Student: The target is a HipA N-terminal subdomain 1 domain-containing protein from Trichococcus, possibly just one domain of it.

Target sequence: MEKKLCLLWRNVSSGQRYHIGDLTLKESGTYAFKYNTIESAGGLKDALRNGYRLHPSFPEIGKEYESKFLFSAFLRRLPDRNRKDYAPIFVELGVTDESSDFDLLAITGGKLNSDLYEFVKPNE

Starting minibinder, 65 residues: MTVEEKYRIQYPIKSGEAAYLYRQQARRHGKTEEDRREIRRNVEGDFEAEMADIYRRLEEAAAAQ

In silico complex, binder last:
């Protein structure tokens, strides 16, 4: 079963959130990333007019990026599962040894203090 | 406001972080030599792209002055 997360970007000045792209985990286990060029309101084009600049790892609009493993640009957003002091937090969040990197990204949202990206489940 | 903030320069993967990300992903998914090579290629490619973006943004900031 294919799984999807929406990548949002927030303009710090306006607080406006933009749906700039989608991350898909295909049934084959392949990851795909593509910018959201289909929707004009609140999508990539609006974000670009409002100060967004393309992610350096994904410089081409319209291209579907594919990888056998979670893109490192997104992997870096995950907490380190090997830290023992994180165990109570993972229990509270429902994270187990069987949770995939994609699952952890969906649970945590992949937020960093250094940027304004966030992953959300579709229609959230 | 720093130059990076003024021109919306995002901070990239740092070189030490690239090595960490490789180890983390290779530990969980690097079962074959080919898989480990792909993981390394992806991490290094992202690092190179982010460094190139930093230099480009710094050039833009310098030209704007």
């Amino acid at each position: 079963m294919e799984k999807k997360l929406c990548l949002l970007w927030r303009n710090v000045s306006s607080g406006q959130r933009y749906h700039i792209g989608d991350l898909t985990l295909k049934e084959s286990g392949t990851y795909a990333f593509k910018y959201n060029t289909i929707e004009s309101a609140g999508g990539l084009k609006d974000a670009l007019r409002n100060g967004y600049r393309l992610h350096p790892s994904f410089p081409e609009i319209g291209k579907e990026y594919e990888s056998k493993f979670l893109f490192s640009a997104f992997l870096r957003r995950l907490p380190d599962r090997n830290r023992k002091d994180y165990a109570p937090i993972f229990v509270e969040l429902g994270v187990t040894d069987e949770s995939s990197d994609f699952d952890l990204l969906a649970i945590t949202g992949g937020k960093l203090n250094s940027d304004l990206y966030e992953f959300v489940k579709p229609n959230e | 406001m720093t130059v990076e903030e003024k021109y919306r320069i995002q901070y990239p993967i740092k070189s030490g972080e690239a090595a960490y990300l490789y180890r983390q992903q290779a530990r969980r998914h690097g079962k074959t030599e080919e898989d480990r090579r792909e993981i390394r290629r992806n991490v290094e490619g992202d690092f190179e792209a982010e460094m190139a973006d930093i230099y480009r943004r710094l050039e833009e900031a310098a030209a704007a002055q």

Where does the binder sit?

Tutor: Two of its helices cover a largely loop-built site on the target, running from R53 to S57 and from S67 to about R81. All structures and outcomes here are computed by a predictive model, not measured.

Student: The binder's I39, in helix 2, packs against the target's F69. What is your verdict on I39V: a help, a hindrance, or neither?

Tutor: A large predicted hindrance. The binder can no longer be placed reliably. Valine is one carbon smaller and may cover the aromatic ring less well.

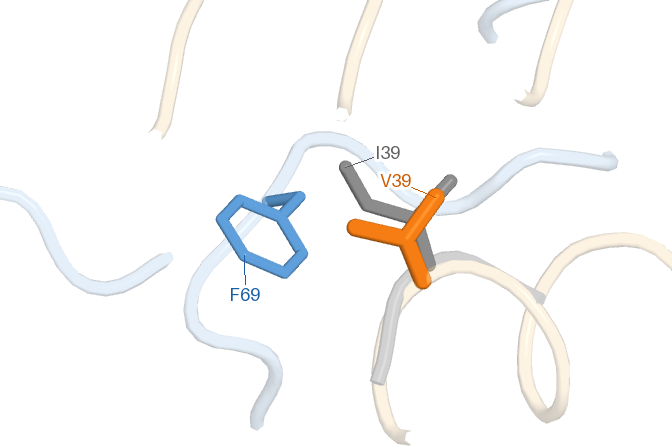
I39V beside the target's F69, with the old side chain gray, the new one orange and target residues blue. Here and below, any dashes link polar atoms that lie close in one sampled model; only those that persist from model to model count as bonds in the text.

Student: Would I39L, at that same contact, likely compromise the binder's hold?

Tutor: Yes, likely so. Leucine still meets F69, but the binder's Q25 loses contact with that ring. Leucine matches isoleucine in size, so shape probably matters too.

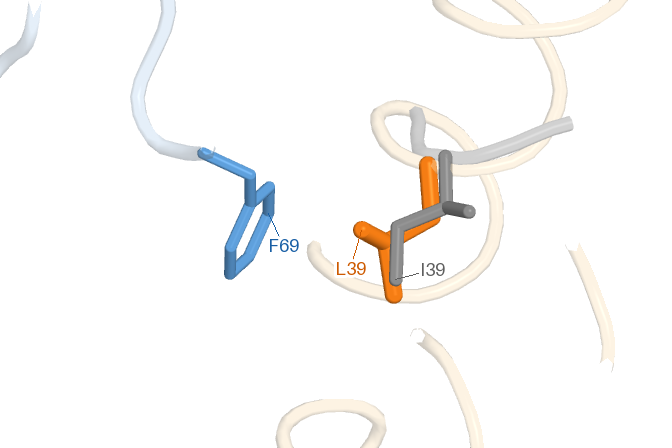
I39L with the target's F69.

Student: D35, in helix 2, forms a salt bridge with the target's K68 and touches F69. What is expected of D35Y?

Tutor: Binding is likely much impaired, with no dependable placement. Tyrosine removes the charge pairing and adds bulk; either could be responsible.

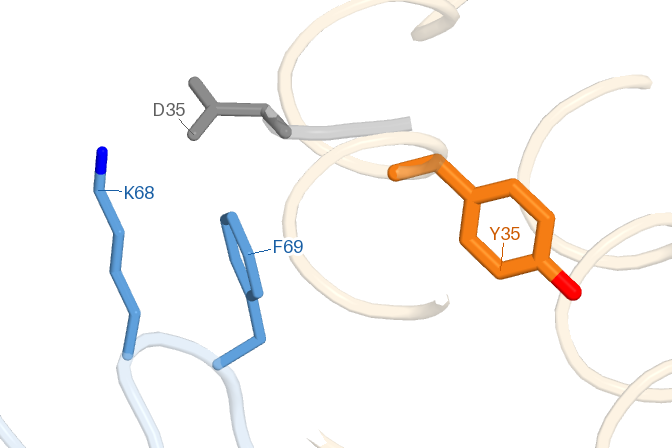
D35Y laid onto the earlier design's pose, with the target's K68 and F69.

Student: The binder's R28 lies near the target's R81, and its R57 rests against the target's R53, both like-charge pairs. Does R28E+R57Y sacrifice binding strength?

Tutor: Yes, predicted strength falls, and the pose becomes uncertain. Relieving repulsion sounds helpful, but the contacts don't explain this loss, and the two changes can't be separated here.

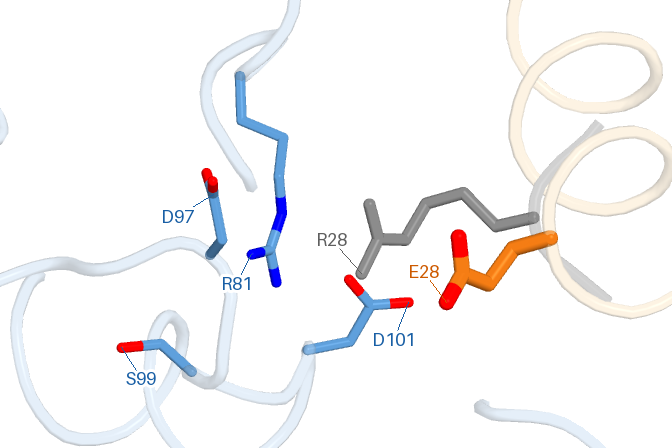
R28E with the target's R81, D97, S99 and D101.

Student: A49, in helix 2, sits against the target's P56. True or false: A49G would outperform the starting design.

Tutor: False, it is predicted to underperform. Glycine only grazes P56. Helix 1 gains contacts with the target's D80, R81 and N82, but the binder's Q25 loses F69 and its E60 loses a salt bridge to the target's R53. Alanine probably supplies both packing and helix stability.

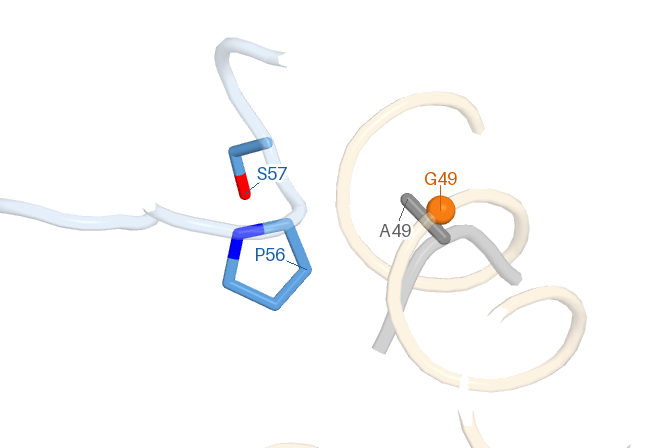
A49G with the target's P56 and S57.

Student: R8, in helix 1, has no regular target contact, while I39 meets the target's F69. Is R8E+I39F a help or a hindrance?

Tutor: A severe hindrance in the model, leaving no trustworthy pose. Phenylalanine may crowd F69, though the charge reversal could also contribute.

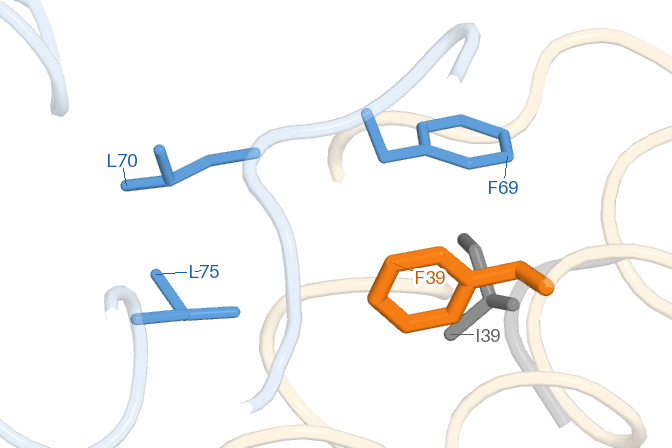
I39F with the target's F69, L70 and L75.

Student: Q24, in helix 1, makes no lasting contact with the target. Would Q24R compromise the hold?

Tutor: Unlikely; the hold would probably tighten, and this variant becomes the current lead. Arginine hydrogen-bonds to the target's backbone at L75, L78 and P79, packs against L75 and D80, and forms a salt bridge with D80. Its long reach and positive tip seem suited to gathering backbone carbonyls beside an acid, although the binder's Q25 loses F69.

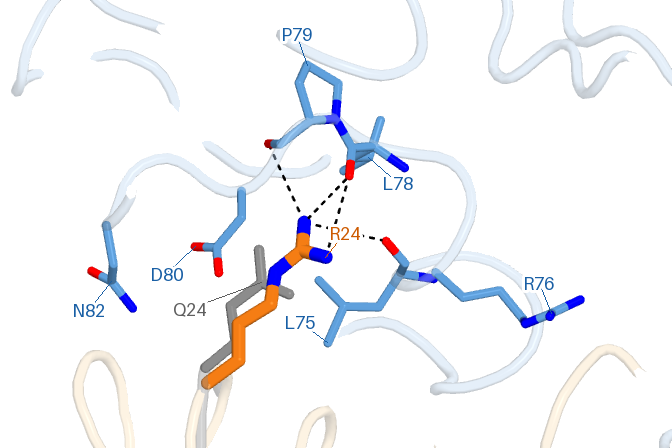
Q24R with the target's L75, R76, L78, P79, D80 and N82.

Student: With R24 in place, I39 still touches the target's F69. How should I39V compare with the current lead?

Tutor: Binding is likely impaired. This time valine stays on F69, and the binder's N42 gains hydrogen bonds to the target's S72. R24 may steady the pose, but isoleucine still seems the better fit.

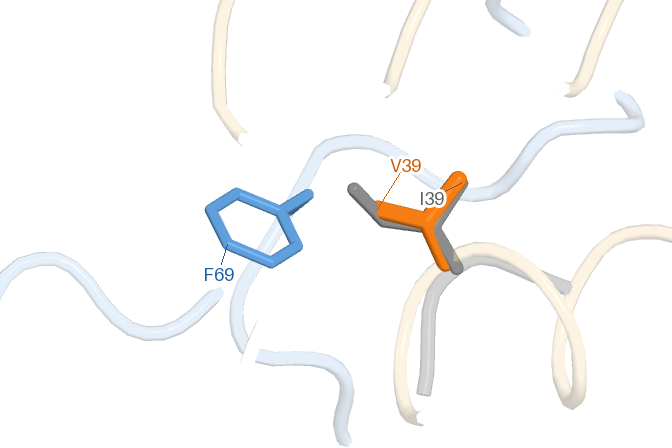
I39V in the R24 design, with the target's F69.

Student: In helix 2, E38 hydrogen-bonds to the backbone of the target's K68 and touches F69, while D53 rests on the target's P56. Does E38K+D53M sacrifice strength?

Tutor: Yes, a great deal of predicted strength, and the binder's position becomes unclear. A lysine near K68 could be repelled, but D53M may share the blame.

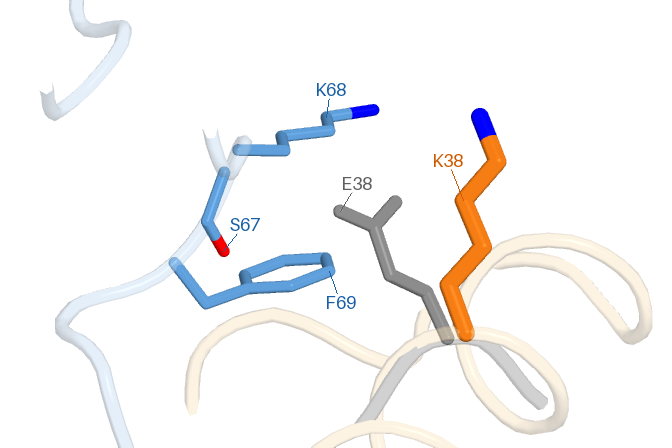
E38K with the target's S67, K68 and F69.

Student: L21, in helix 1, leans on the target's R76, and I39 on F69. True or false: L21F+I39K would beat the current lead.

Tutor: False, it is expected to fall far short, with no credible pose. Putting a charge against F69 is plausibly costly, and phenylalanine may fit poorly at 21; neither is isolated.

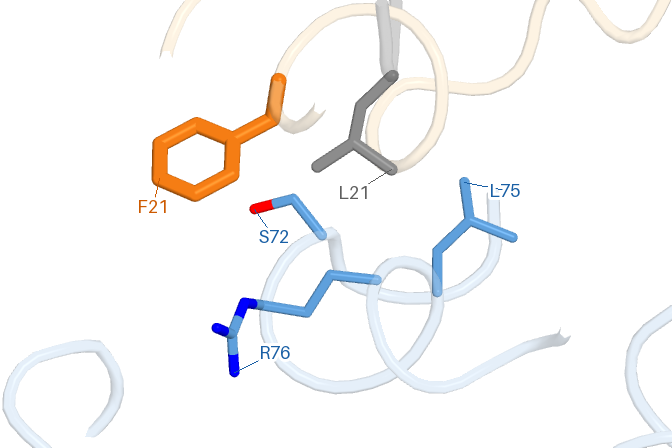
L21F with the target's S72, L75 and R76.

Student: The binder's R24 holds the target's loop backbone and D80. What is your verdict on R24I?

Tutor: A major predicted hindrance. Isoleucine makes no sustained contact, presumably being too short and unable to hydrogen-bond through its side chain. Gains elsewhere, including a salt bridge from the binder's R28 to the target's D101, don't compensate.

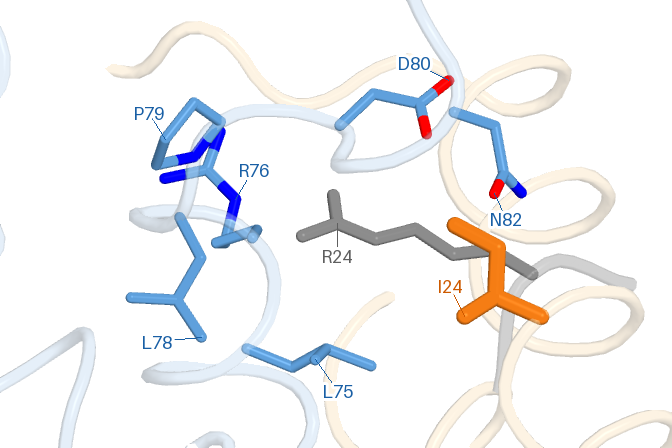
R24I with the target's L75, R76, L78, P79, D80 and N82.

Student: E17, in helix 1, forms a salt bridge with the target's R76. Would E17Q weaken the hold?

Tutor: Unlikely; it probably stays about the same, so the current lead stands. Glutamine lets go of R76, while the binder's D46 gains packing against the target's A73. That bridge appears dispensable.

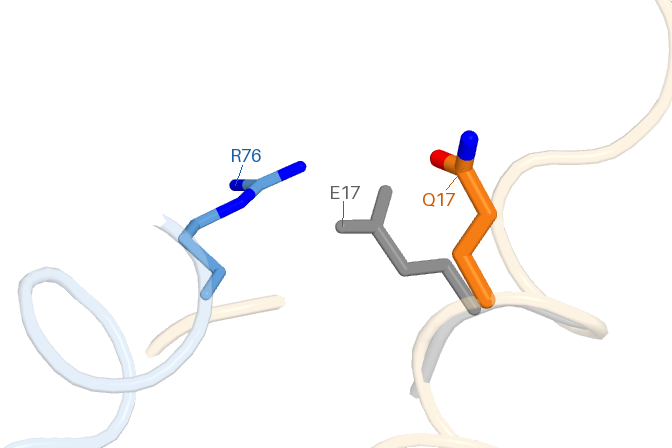
E17Q with the target's R76.

Student: The binder's R57 still lies against the target's R53. What is the expected outcome of R57Y alone?

Tutor: Likely comparable to the current lead, and it isn't kept. Tyrosine just brushes R53. This points to R28E as the trouble in the earlier pair, though the background differs.

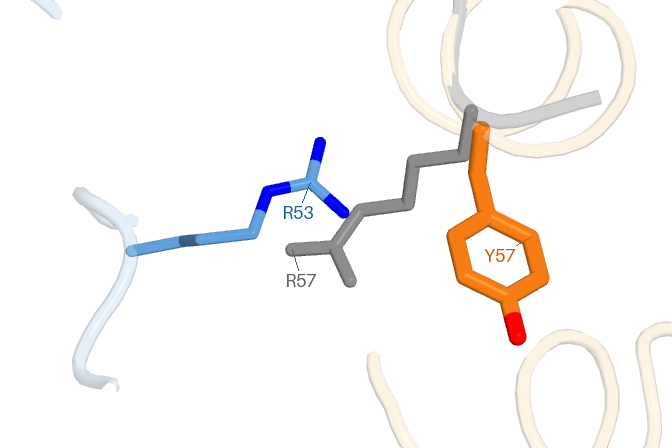
R57Y with the target's R53.

Student: P12, in helix 1, makes a backbone hydrogen bond to the target's R76. Does P12L sacrifice strength?

Tutor: No, predicted strength improves greatly, giving a new lead. Leucine has no stable target contact, and the binder's K14 moves near the like-charged R76, so contacts don't explain the gain. Proline disrupts helices, and replacing it may let helix 1 form better.

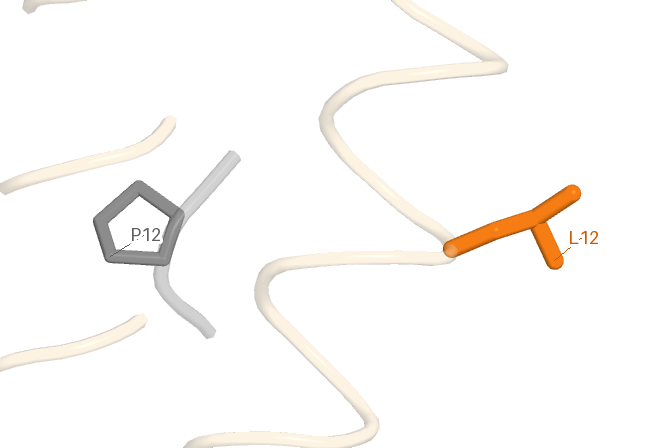
P12L, with the old binder laid onto the new pose and no target residue close enough to draw.

Student: L21 now packs against the target's L75 and R76, and E50, in helix 2, forms a salt bridge with R76. True or false: L21M+E50M would outperform the current lead.

Tutor: True, in the prediction, and both changes carry forward. M21 keeps both contacts, M50 only skims the target's P56 and R76, and the binder's K14 no longer sits near R76. Flexible methionine may fit better, or repulsion may ease, but neither change can be credited alone.

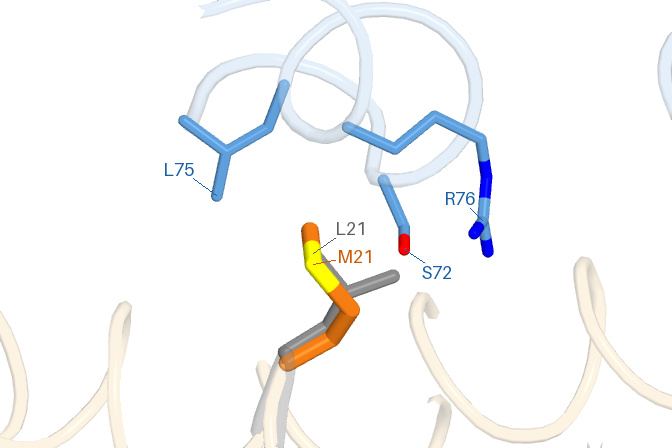
L21M with the target's S72, L75 and R76.

Student: R24 keeps its network, and its backbone now also hydrogen-bonds to the target's N82. Is reverting with R24Q a help, a hindrance, or neither?

Tutor: A predicted hindrance. Glutamine bonds only to N82. The binder gains contacts with the target's S72 but loses others to L70, R76 and N82. Shorter and neutral, glutamine apparently can't replace arginine's network.

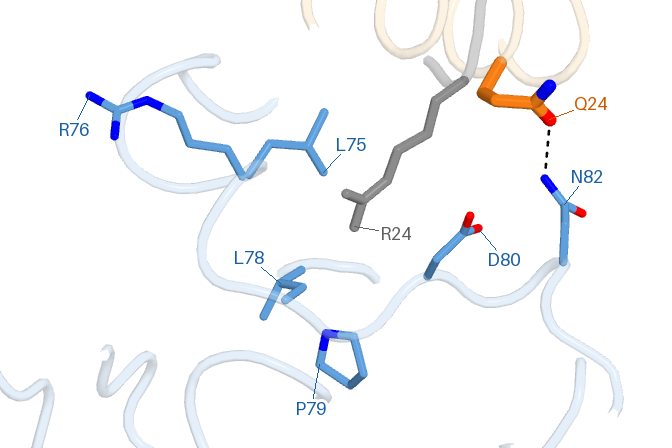
R24Q with the target's L75, R76, L78, P79, D80 and N82.

Student: In helix 2, N42 hydrogen-bonds to the target's S67. D46 bonds to the target's S57, touches S72 and A73, and forms a salt bridge with R76. Would N42S+D46N compromise the hold?

Tutor: Yes, likely by a wide margin. S42 loses S67 and scarcely reaches S72, while N46 keeps its contacts except the salt bridge. Lost reach, lost charge or both could account for it.

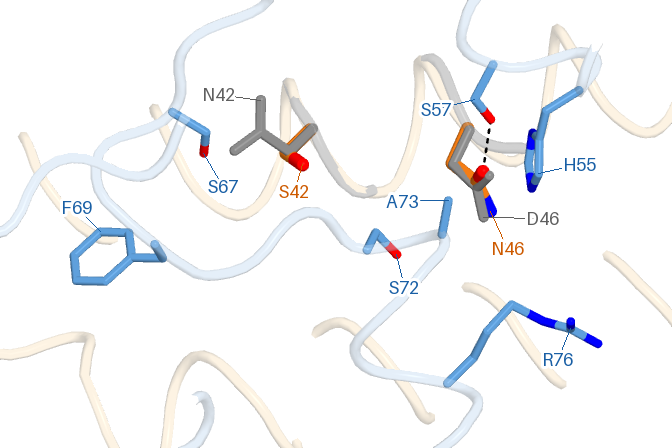
D46N and N42S with the target's H55, S57, S67, F69, S72, A73 and R76.

Student: Which design is best overall?

Tutor: The one carrying P12L+L21M+Q24R+E50M. It is predicted to bind far better than the start, with a confidently modelled interface.

Final sequence: MTVEEKYRIQYLIKSGEAAYMYRRQARRHGKTEEDRREIRRNVEGDFEAMMADIYRRLEEAAAAQ

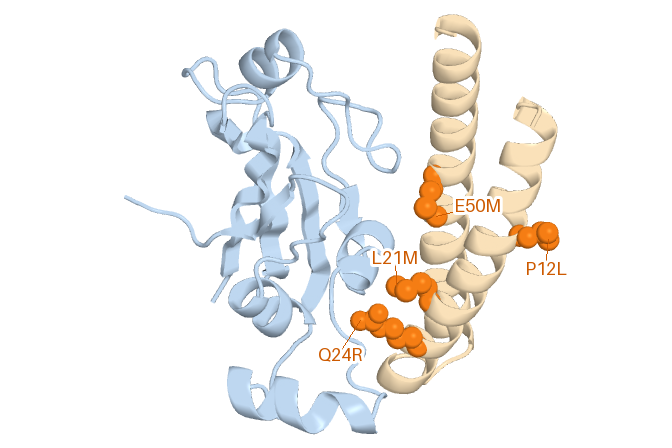
The final complex, with the target pale blue, the binder pale orange and side chains that differ from the start as orange spheres.

Student: So what does this target want from a binder?

Tutor: The predictions favor arginine at binder position 24, reaching the target's D80 and nearby backbone, and isoleucine at 39 against F69. They also favor aspartate at 35 beside K68, alanine over glycine at 49, and leucine over proline at 12.

Evidence from paired changes is less direct, but supports methionines at 21 and 50 and keeping the binder's R28, E38, N42, D46 and D53. Positions 17 and 57 look more forgiving.

The models argue against shortening and neutralizing the side chain at 24, resizing or reshaping the one at 39, and assuming that removing a like-charge pair must help.